Designing a minibinder against a tetratricopeptide repeat protein

The target is a tetratricopeptide repeat protein from Desulfuromonadales, or possibly one domain of it. The site lies toward its C-terminal end, where helices and loops present a mixture of hydrophobic and basic side chains.

Target sequence: MSHDHISQLFIGIEEAKRGNTLLGMQLLNGLQEDSPHHRFYEAKAWFSYCLAKEKRDFRQAIASCQDAWEKKPDSSEICLALGRIYLLAGHRSAAIRVLQRGLEIDNNREIYRLLSSIGIRKSPVFGFLDRKNMVNIFTGRLFRRIGLR

Starting binder, 73 residues: SLEEEVARLFTPETRAELLAFADMMYDDADSPEEKEELKDNFRAPKGNGNPVKNRIIQVALDFLDAREAEDAQ

Backbone model:
């Protein structure tokens, strides 16, 4: 992937995340797989989000984003994009589940912020997540660290 | 054996971290109903039948039971 294509990929992702989805769609359209960058499937996930917002074909956008996740299942960024597609589609429970799975992968700050924006803390100690979700996240991280899945 | 596997993976440091988390969650729960709910959250099928995970979860549950018994005194 050329230097110009790498710059376009990064800018397209950032514009999509900022809500400039028409520009994000234009920048992310037509990315080639002939020499994929490590963020290629993340770019495809954010392209799916742009299409969801611009075209409102949520079934296609979800399917396309899920395909990207299947190709790169260790990316919390793809979980973030899919979670935002689910929120656009009005699927709050599905969005929460996929965002929480993203937090099982790593400590993605943008996932924390999104979950905070759609939920209210019960306790000042733990922020935007309820106790059930905090237990799931903590035990998941602990098990992964010691080699259990 | 299962006990050997648990002892190998569940170090004293990891145990202390788990119990510190359980302790903090217990203090955060305001009512008996919330405390029972907390135990149910640990009981949920996080282990997926994995006996090592279940043993580690049971350590947290035993701790929460001990905290509850202490509060009843």
């Amino acid at each position: 992937m050329s230097h110009d294509h790498i710059s376009q990929l990064f800018i397209g992702i950032e514009e999509a995340k900022r809500g400039n989805t028409l520009l994000g769609m234009q920048l992310l359209n037509g990315l080639q797989e002939d020499s994929p960058h490590h963020r290629f499937y993340e770019a495809k996930a954010w392209f799916s989000y742009c299409l969801a917002k611009e075209k409102r074909d949520f079934r296609q956008a979800i399917a396309s984003c899920q395909d990207a996740w299947e190709k790169k299942p260790d990316s919390s960024e793809i979980c973030l994009a899919l979670g935002r597609i689910y929120l656009l589609a009005g699927h709050r429970s599905a969005a929460i589940r996929v965002l929480q799975r993203g937090l099982e992968i790593d400590n993605n700050r943008e996932i924390y912020r999104l979950l905070s924006s759609i939920g209210i803390r019960k306790s000042p100690v733990f922020g935007f997540l309820d106790r059930k979700n905090m237990v799931n996240i903590f035990t998941g991280r602990l098990f992964r660290r010691i080699g259990l899945r | 054996s299962l006990e050997e596997e648990v002892a190998r993976l569940f170090t004293p440091e990891t145990r202390a971290e788990l119990l510190a988390f359980a302790d903090m969650m217990y203090d955060d729960a305001d009512s008996p109903e919330e405390k029972e709910e907390l135990k149910d959250n640990f009981r949920a099928p996080k282990g997926n039948g994995n006996p090592v995970k279940n043993r580690i979860i049971q350590v947290a549950l035993d701790f929460l039971d001990a905290r509850e018994a202490e509060d009843a005194q």

Every structure and binding outcome described here is predicted by computation, and none is measured. Residues numbered above 100 belong to the target, and all others mentioned belong to the binder.

At the start, binder helix 2 lays F21 against target M134, V135 and F138, with T14 and L18 on L142. Binder E17 forms a salt bridge with R145, while D28 and E34 pair with R131. From helix 3, N41 and F42 meet target V135, and helix 4 covers F143 and L148.

1. With D27N/D28N, the binder is predicted to bind better than the starting design. Both replacements turn helix 2 acids into neutral amides. Position 27, previously without a stable partner, now hydrogen-bonds to target S116 and, through its backbone, to R121. Position 28 keeps its backbone bond to R131 but gives up the salt bridge and its contacts with S123 and F126. The new hydrogen bonds may outweigh those losses, though neither replacement is tested alone. Both are carried forward.

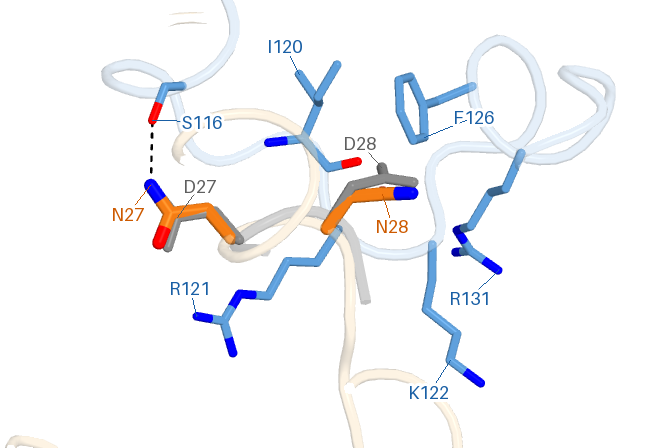
D27N/D28N near target S116, R121 and R131, with the old binder overlaid on the new pose, old side chains in gray, new ones in orange and target residues in blue. Here and below, any dashes link polar atoms that lie close in one sampled model; the discussion ignores those that don't recur across predictions.

2. A16W/P45Q leaves predicted binding essentially unchanged. On helix 2, tryptophan rests against target R109, as alanine does. On helix 3, glutamine replaces a glancing proline contact with packing on N136 and T139 and a hydrogen bond to T139. An added hydrogen bond need not bring a net gain, and neither replacement is kept.

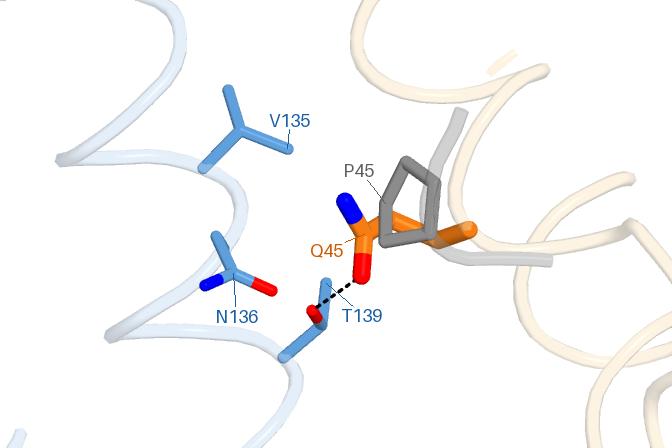
P45Q beside target V135, N136 and T139.

3. The modelled interface deteriorates with M24Q/N28D. Binder M24, on helix 2, lies against target Y112, L115 and S116, whereas glutamine finds no lasting partner. D28 only grazes R131 here. A polar amide is plausibly a poor match for the tyrosine and leucine surface, but the two effects cannot be separated, and the variant is dropped.

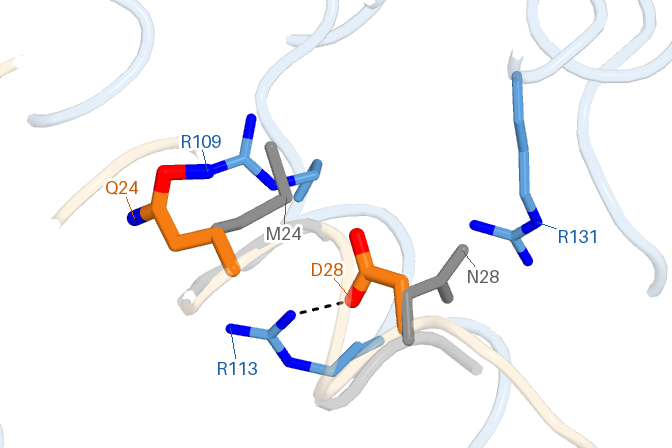
M24Q/N28D with target R109, R113 and R131, the old binder overlaid on the new pose.

4. A16E/M24F is predicted to be beneficial. Binder E16 trades alanine's contact with target R109 for a salt bridge to R113. F24 retains methionine's partners and also reaches I120 and M134. Charge pairing and the broader hydrophobic face of the ring could both contribute, and this becomes the best design so far.

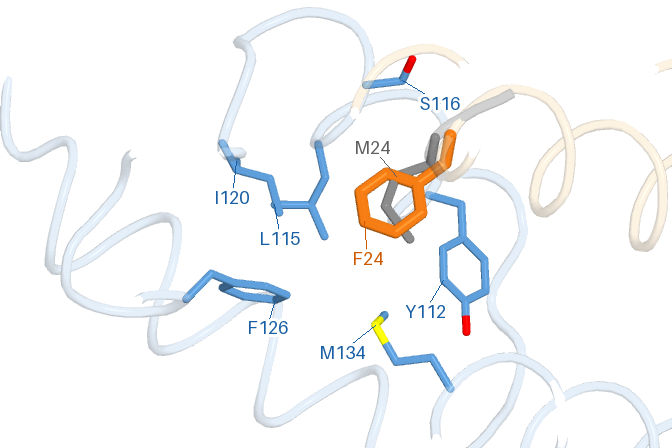
M24F among target Y112, L115, S116, I120 and M134.

5. T14E sharply reduces predicted binding. On helix 2, threonine touches target L142 and hydrogen-bonds to R145. Glutamate might be expected to pair with that arginine, but it lies against L142 and I146 instead. The binder shifts, and F21 loses target Y112. Placing a charge against hydrophobic side chains is a likely cost, so T14 stays.

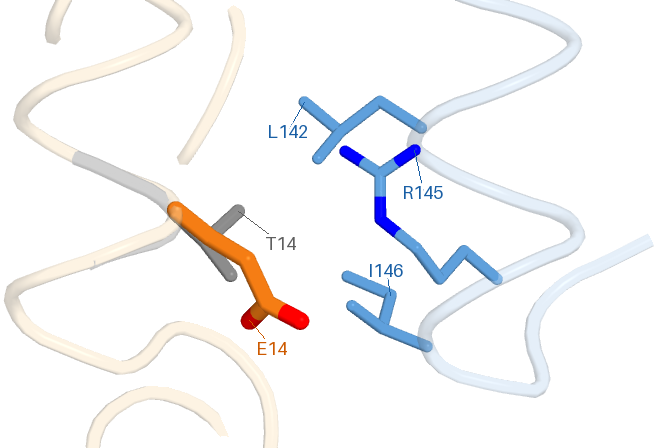
T14E near target L142, R145 and I146, the old binder overlaid on the new pose.

6. With E17D/K53E, the modelled interface improves. The shorter acid at binder position 17 leaves target N107, F138 and R145 for a salt bridge with R109. On helix 4, E53 preserves lysine's packing against F143 and L148 and forms a salt bridge with R149, in place of a hydrogen bond to its backbone. Better charge matching at either position may explain the gain, and both replacements are kept.

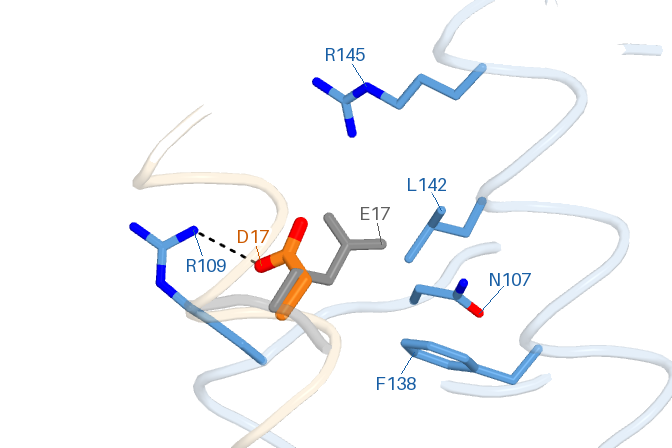
E17D with target N107, R109, F138 and R145.

7. E34A is predicted to be neutral. Alanine removes the salt bridge from helix 3 to target R131, and the one between binder D30 and target R121 also disappears. These pairs apparently add little, perhaps because water competes well for their charges. The best design so far retains E34.

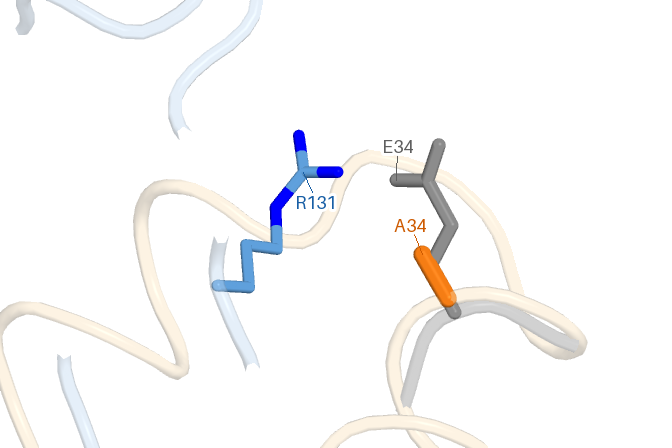
E34A beside target R131.

8. The F21M/E34L variant is predicted to bind far worse and is discarded. Methionine still meets target Y112 and F138 but loses the ring's contacts with M134 and V135. Leucine cannot form the R131 salt bridge. Since variant 7 tolerates losing that bridge, reduced packing at position 21 is the likelier cause.

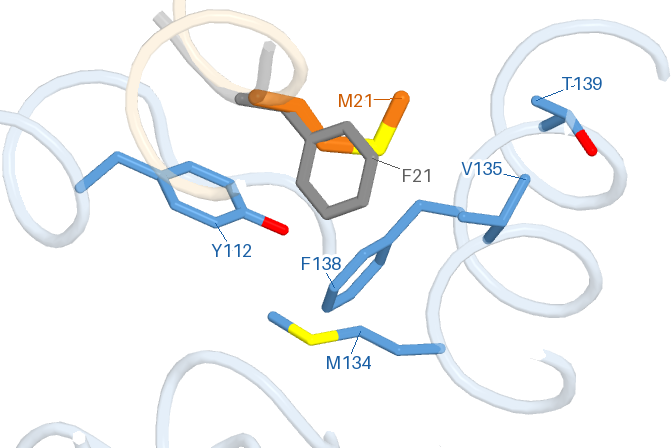
F21M against target Y112, M134, V135 and F138.

9. Under F24Y, predicted binding is reduced. Tyrosine adds only a hydroxyl, yet the ring loses target S116, I120 and M134 while keeping Y112 and L115 and picking up F126. Binder N27 also loses its hydrogen bond to S116. Accommodating the polar tip may displace the ring, and phenylalanine is retained.

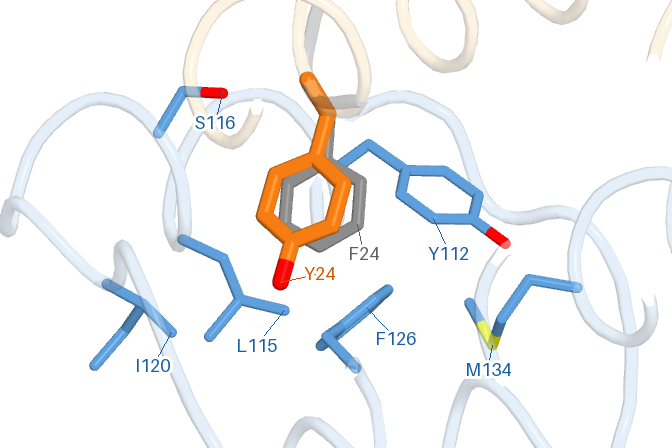
F24Y among target Y112, L115, I120, F126 and M134.

10. F21M/D30Q is predicted to be strongly deleterious. Again, M21 fails to reach target M134 and V135. In the binder loop after helix 2, Q30 exchanges the R121 salt bridge for a bond to that residue's backbone and a contact with P124. The same packing loss in two different pairs points toward F21M, without isolating it. Neither replacement is adopted.

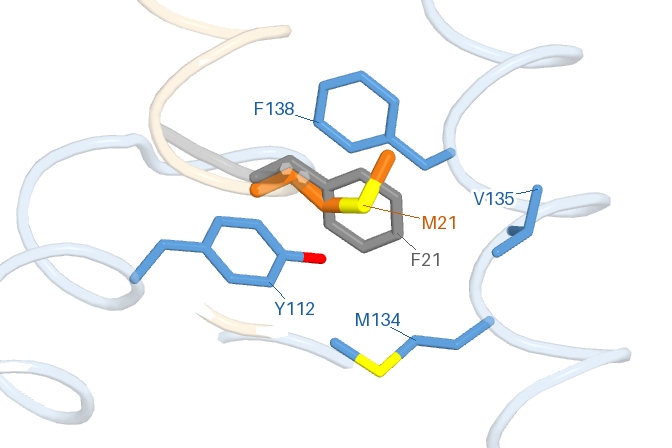
F21M with target Y112, M134, V135 and F138.

11. With E16M/F24W, the modelled interface deteriorates greatly. In the best design so far, E16 pairs with target R109 and R113, and methionine holds neither. Tryptophan keeps Y112 and M134 but loses L115, S116 and I120, while binder N27 loses its hydrogen bonds to the target. Both the missing charge and an oversized ring may contribute, and the pair is set aside.

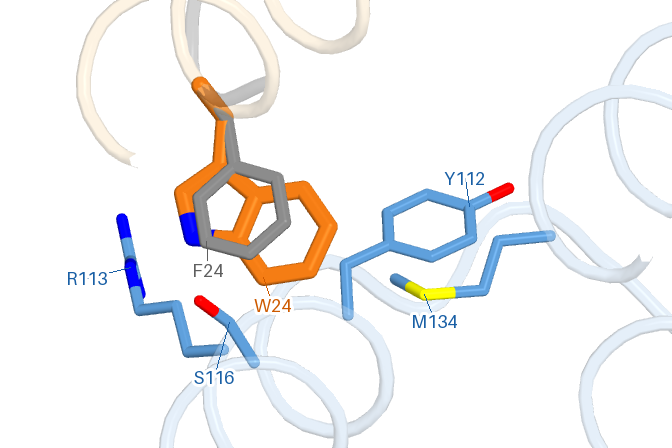
F24W near target Y112, R113, S116 and M134, the old binder overlaid on the new pose.

12. E16A/N41Q is predicted to bind worse and is not kept. Alanine still touches target R109 but cannot form salt bridges with it or R113. On helix 3, Q41 meets K132 and V135 just as asparagine does. The lost charge is the more visible explanation, although the longer amide may carry its own cost.

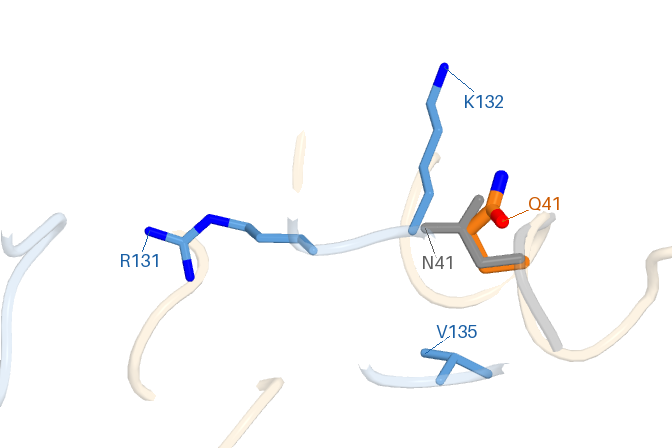
N41Q beside target R131, K132 and V135.

13. Predicted binding is reduced by E34L/E53G. Glycine forfeits the salt bridge with target R149 and nearly all contact with F143 and L148, while L34 only brushes R131. Glycine also tends to destabilize helices. Given the tolerance for alanine at 34, position 53 is the stronger suspect. Both glutamates remain.

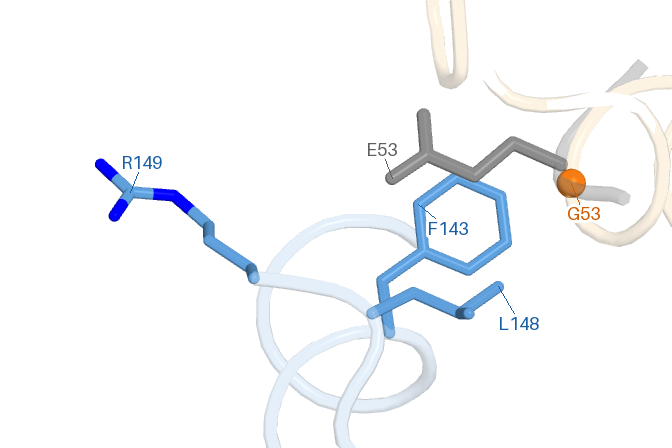
E53G near target F143, L148 and R149.

14. For F21V/N28D, predicted binding is greatly reduced. The small, branched valine loses target M134 and V135, and neighbouring binder F24 loses I120 and M134. D28 gains a salt bridge with R131 and a bond to the K122 backbone. Those polar gains apparently cannot offset the thinner hydrophobic packing, and the variant is dropped.

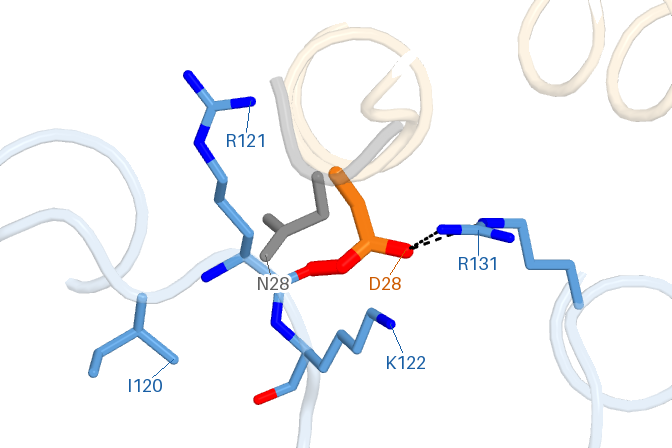
N28D with target I120, R121, K122 and R131.

15. E16N/F21W is predicted to bind much worse and goes no further. The binder cannot be placed reliably on the target, so there are no new contacts to interpret. Removing the charge that pairs with target R109 and R113, or crowding the space F21 occupies, could be responsible.

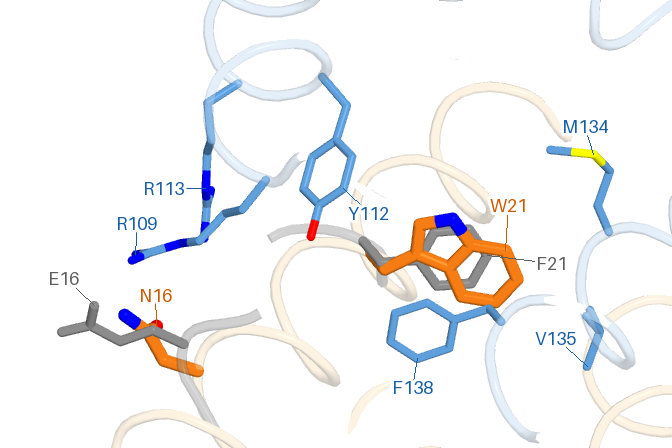
E16N/F21W with target R109, Y112, R113, M134, V135 and F138.

16. N41Y/N50I is predicted to be highly deleterious. Beforehand, binder N41 sits against target K132 and V135, and the loop residue N50 scarcely reaches L148. The variant's position on the target is uncertain, so contacts cannot explain the result. Tyrosine may simply be too bulky at 41. Both asparagines stay.

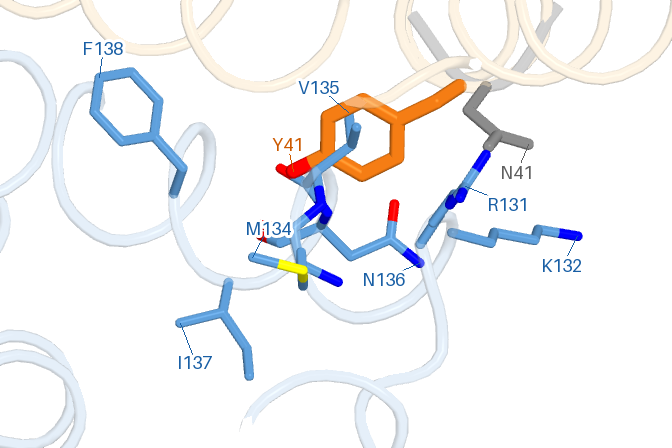
N41Y near target K132, V135 and N136, the variant overlaid on the earlier design's pose.

17. The modelled interface deteriorates markedly with F24M/N28D. Methionine keeps target Y112, L115 and S116 but exchanges I120 and M134 for F126. D28 again pairs with R131 and bonds to the K122 backbone. A flexible chain may fill this surface less effectively than a rigid ring, though this pair alone cannot establish that. The best design so far is unchanged.

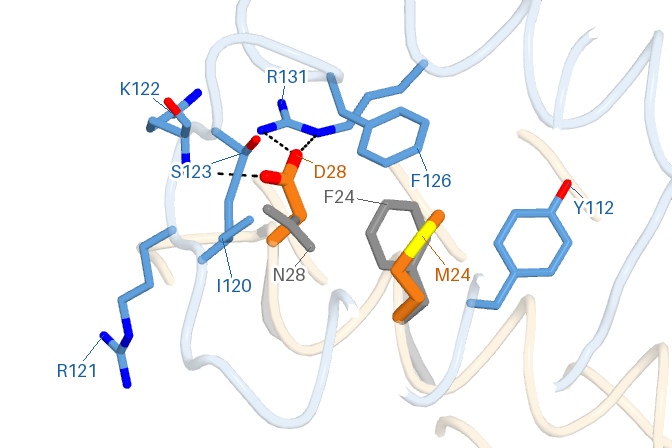
F24M/N28D among target Y112, I120, K122, F126 and R131.

18. With L18S, the binder is predicted to bind far worse. Leucine on helix 2 rests against target L142, and the serine variant has no dependable bound arrangement. A small polar residue may remove hydrophobic packing or weaken the binder's own helix, but there are no new contacts to distinguish these possibilities. L18 is retained.

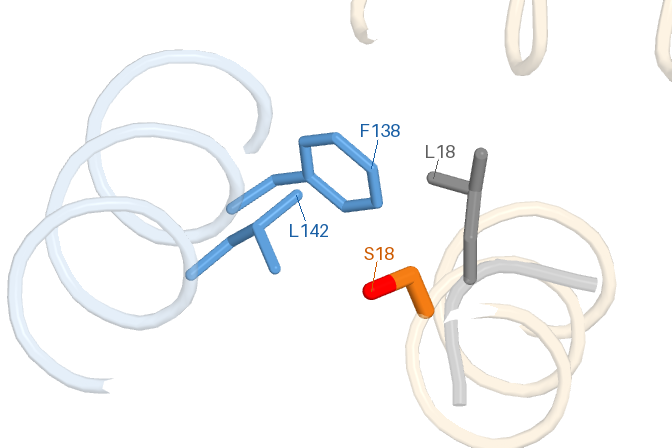
L18S beside target F138 and L142.

19. N28D on its own is predicted to bind better and is kept. Aspartate preserves the backbone hydrogen bond to target R131 and adds a salt bridge to it. It also bonds to R121 through its own backbone, and to the backbone of K122. Binder F24 trades S116, I120 and M134 for R121 and K122. An acid plausibly suits this basic neighbourhood, suggesting that the gain in variant 1 comes from D27N or depends on that earlier sequence.

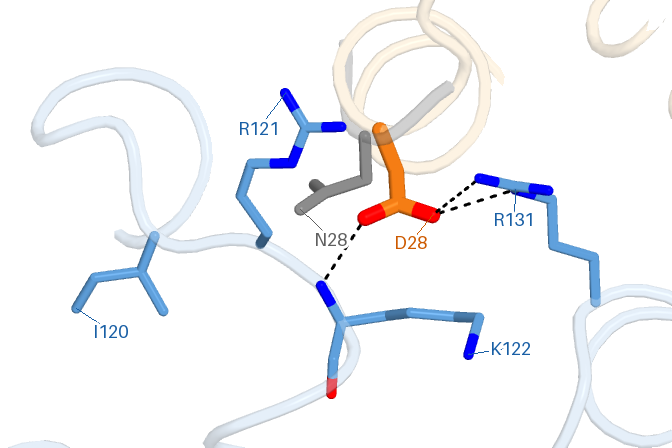
N28D among target I120, R121, K122 and R131.

Variant 19 is the best design overall, with a confidently modelled interface and far better predicted binding than the start. It carries A16E/E17D/M24F/D27N/K53E, with position 28 back at its original aspartate.

Final sequence: SLEEEVARLFTPETREDLLAFADFMYNDADSPEEKEELKDNFRAPKGNGNPVENRIIQVALDFLDAREAEDAQ

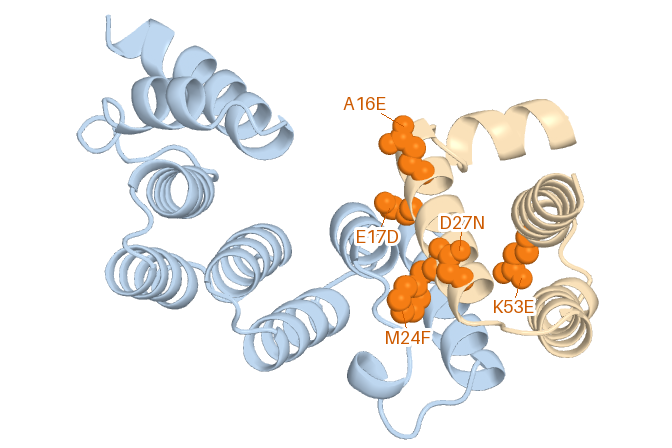
The final complex, with the target in pale blue, the binder in pale orange and side chains that differ from the start as orange spheres.

Against this target, the predictions favor a hydrophobic centre on binder helix 2: F21 against target Y112, M134, V135 and F138, F24 against Y112 and L115, and L18 and T14 against L142. Phenylalanine is preferred at both 21 and 24. Variants 14 and 17 differ from the final design only by F21V and F24M respectively, which ties their much poorer predicted binding to those replacements. Binder N41 and F42 extend the interface over target V135, and V52, I56 and I57 cover L148 and F143, though none of these is tested alone.

Around that centre, the predictions favor acids facing target arginines: E16 and D17 toward R109, R113 and R145, D28 toward R131, and E53 toward R149. Only D28 shows its benefit in isolation, while the others, like N27, arrive in pairs, and the E34 salt bridge appears dispensable. The models argue against glutamate at 14, serine at 18, and smaller, bulkier or more polar substitutes for the two phenylalanines. More tentatively, they disfavor removing the acids at 16 and 53 or enlarging the side chain at 41.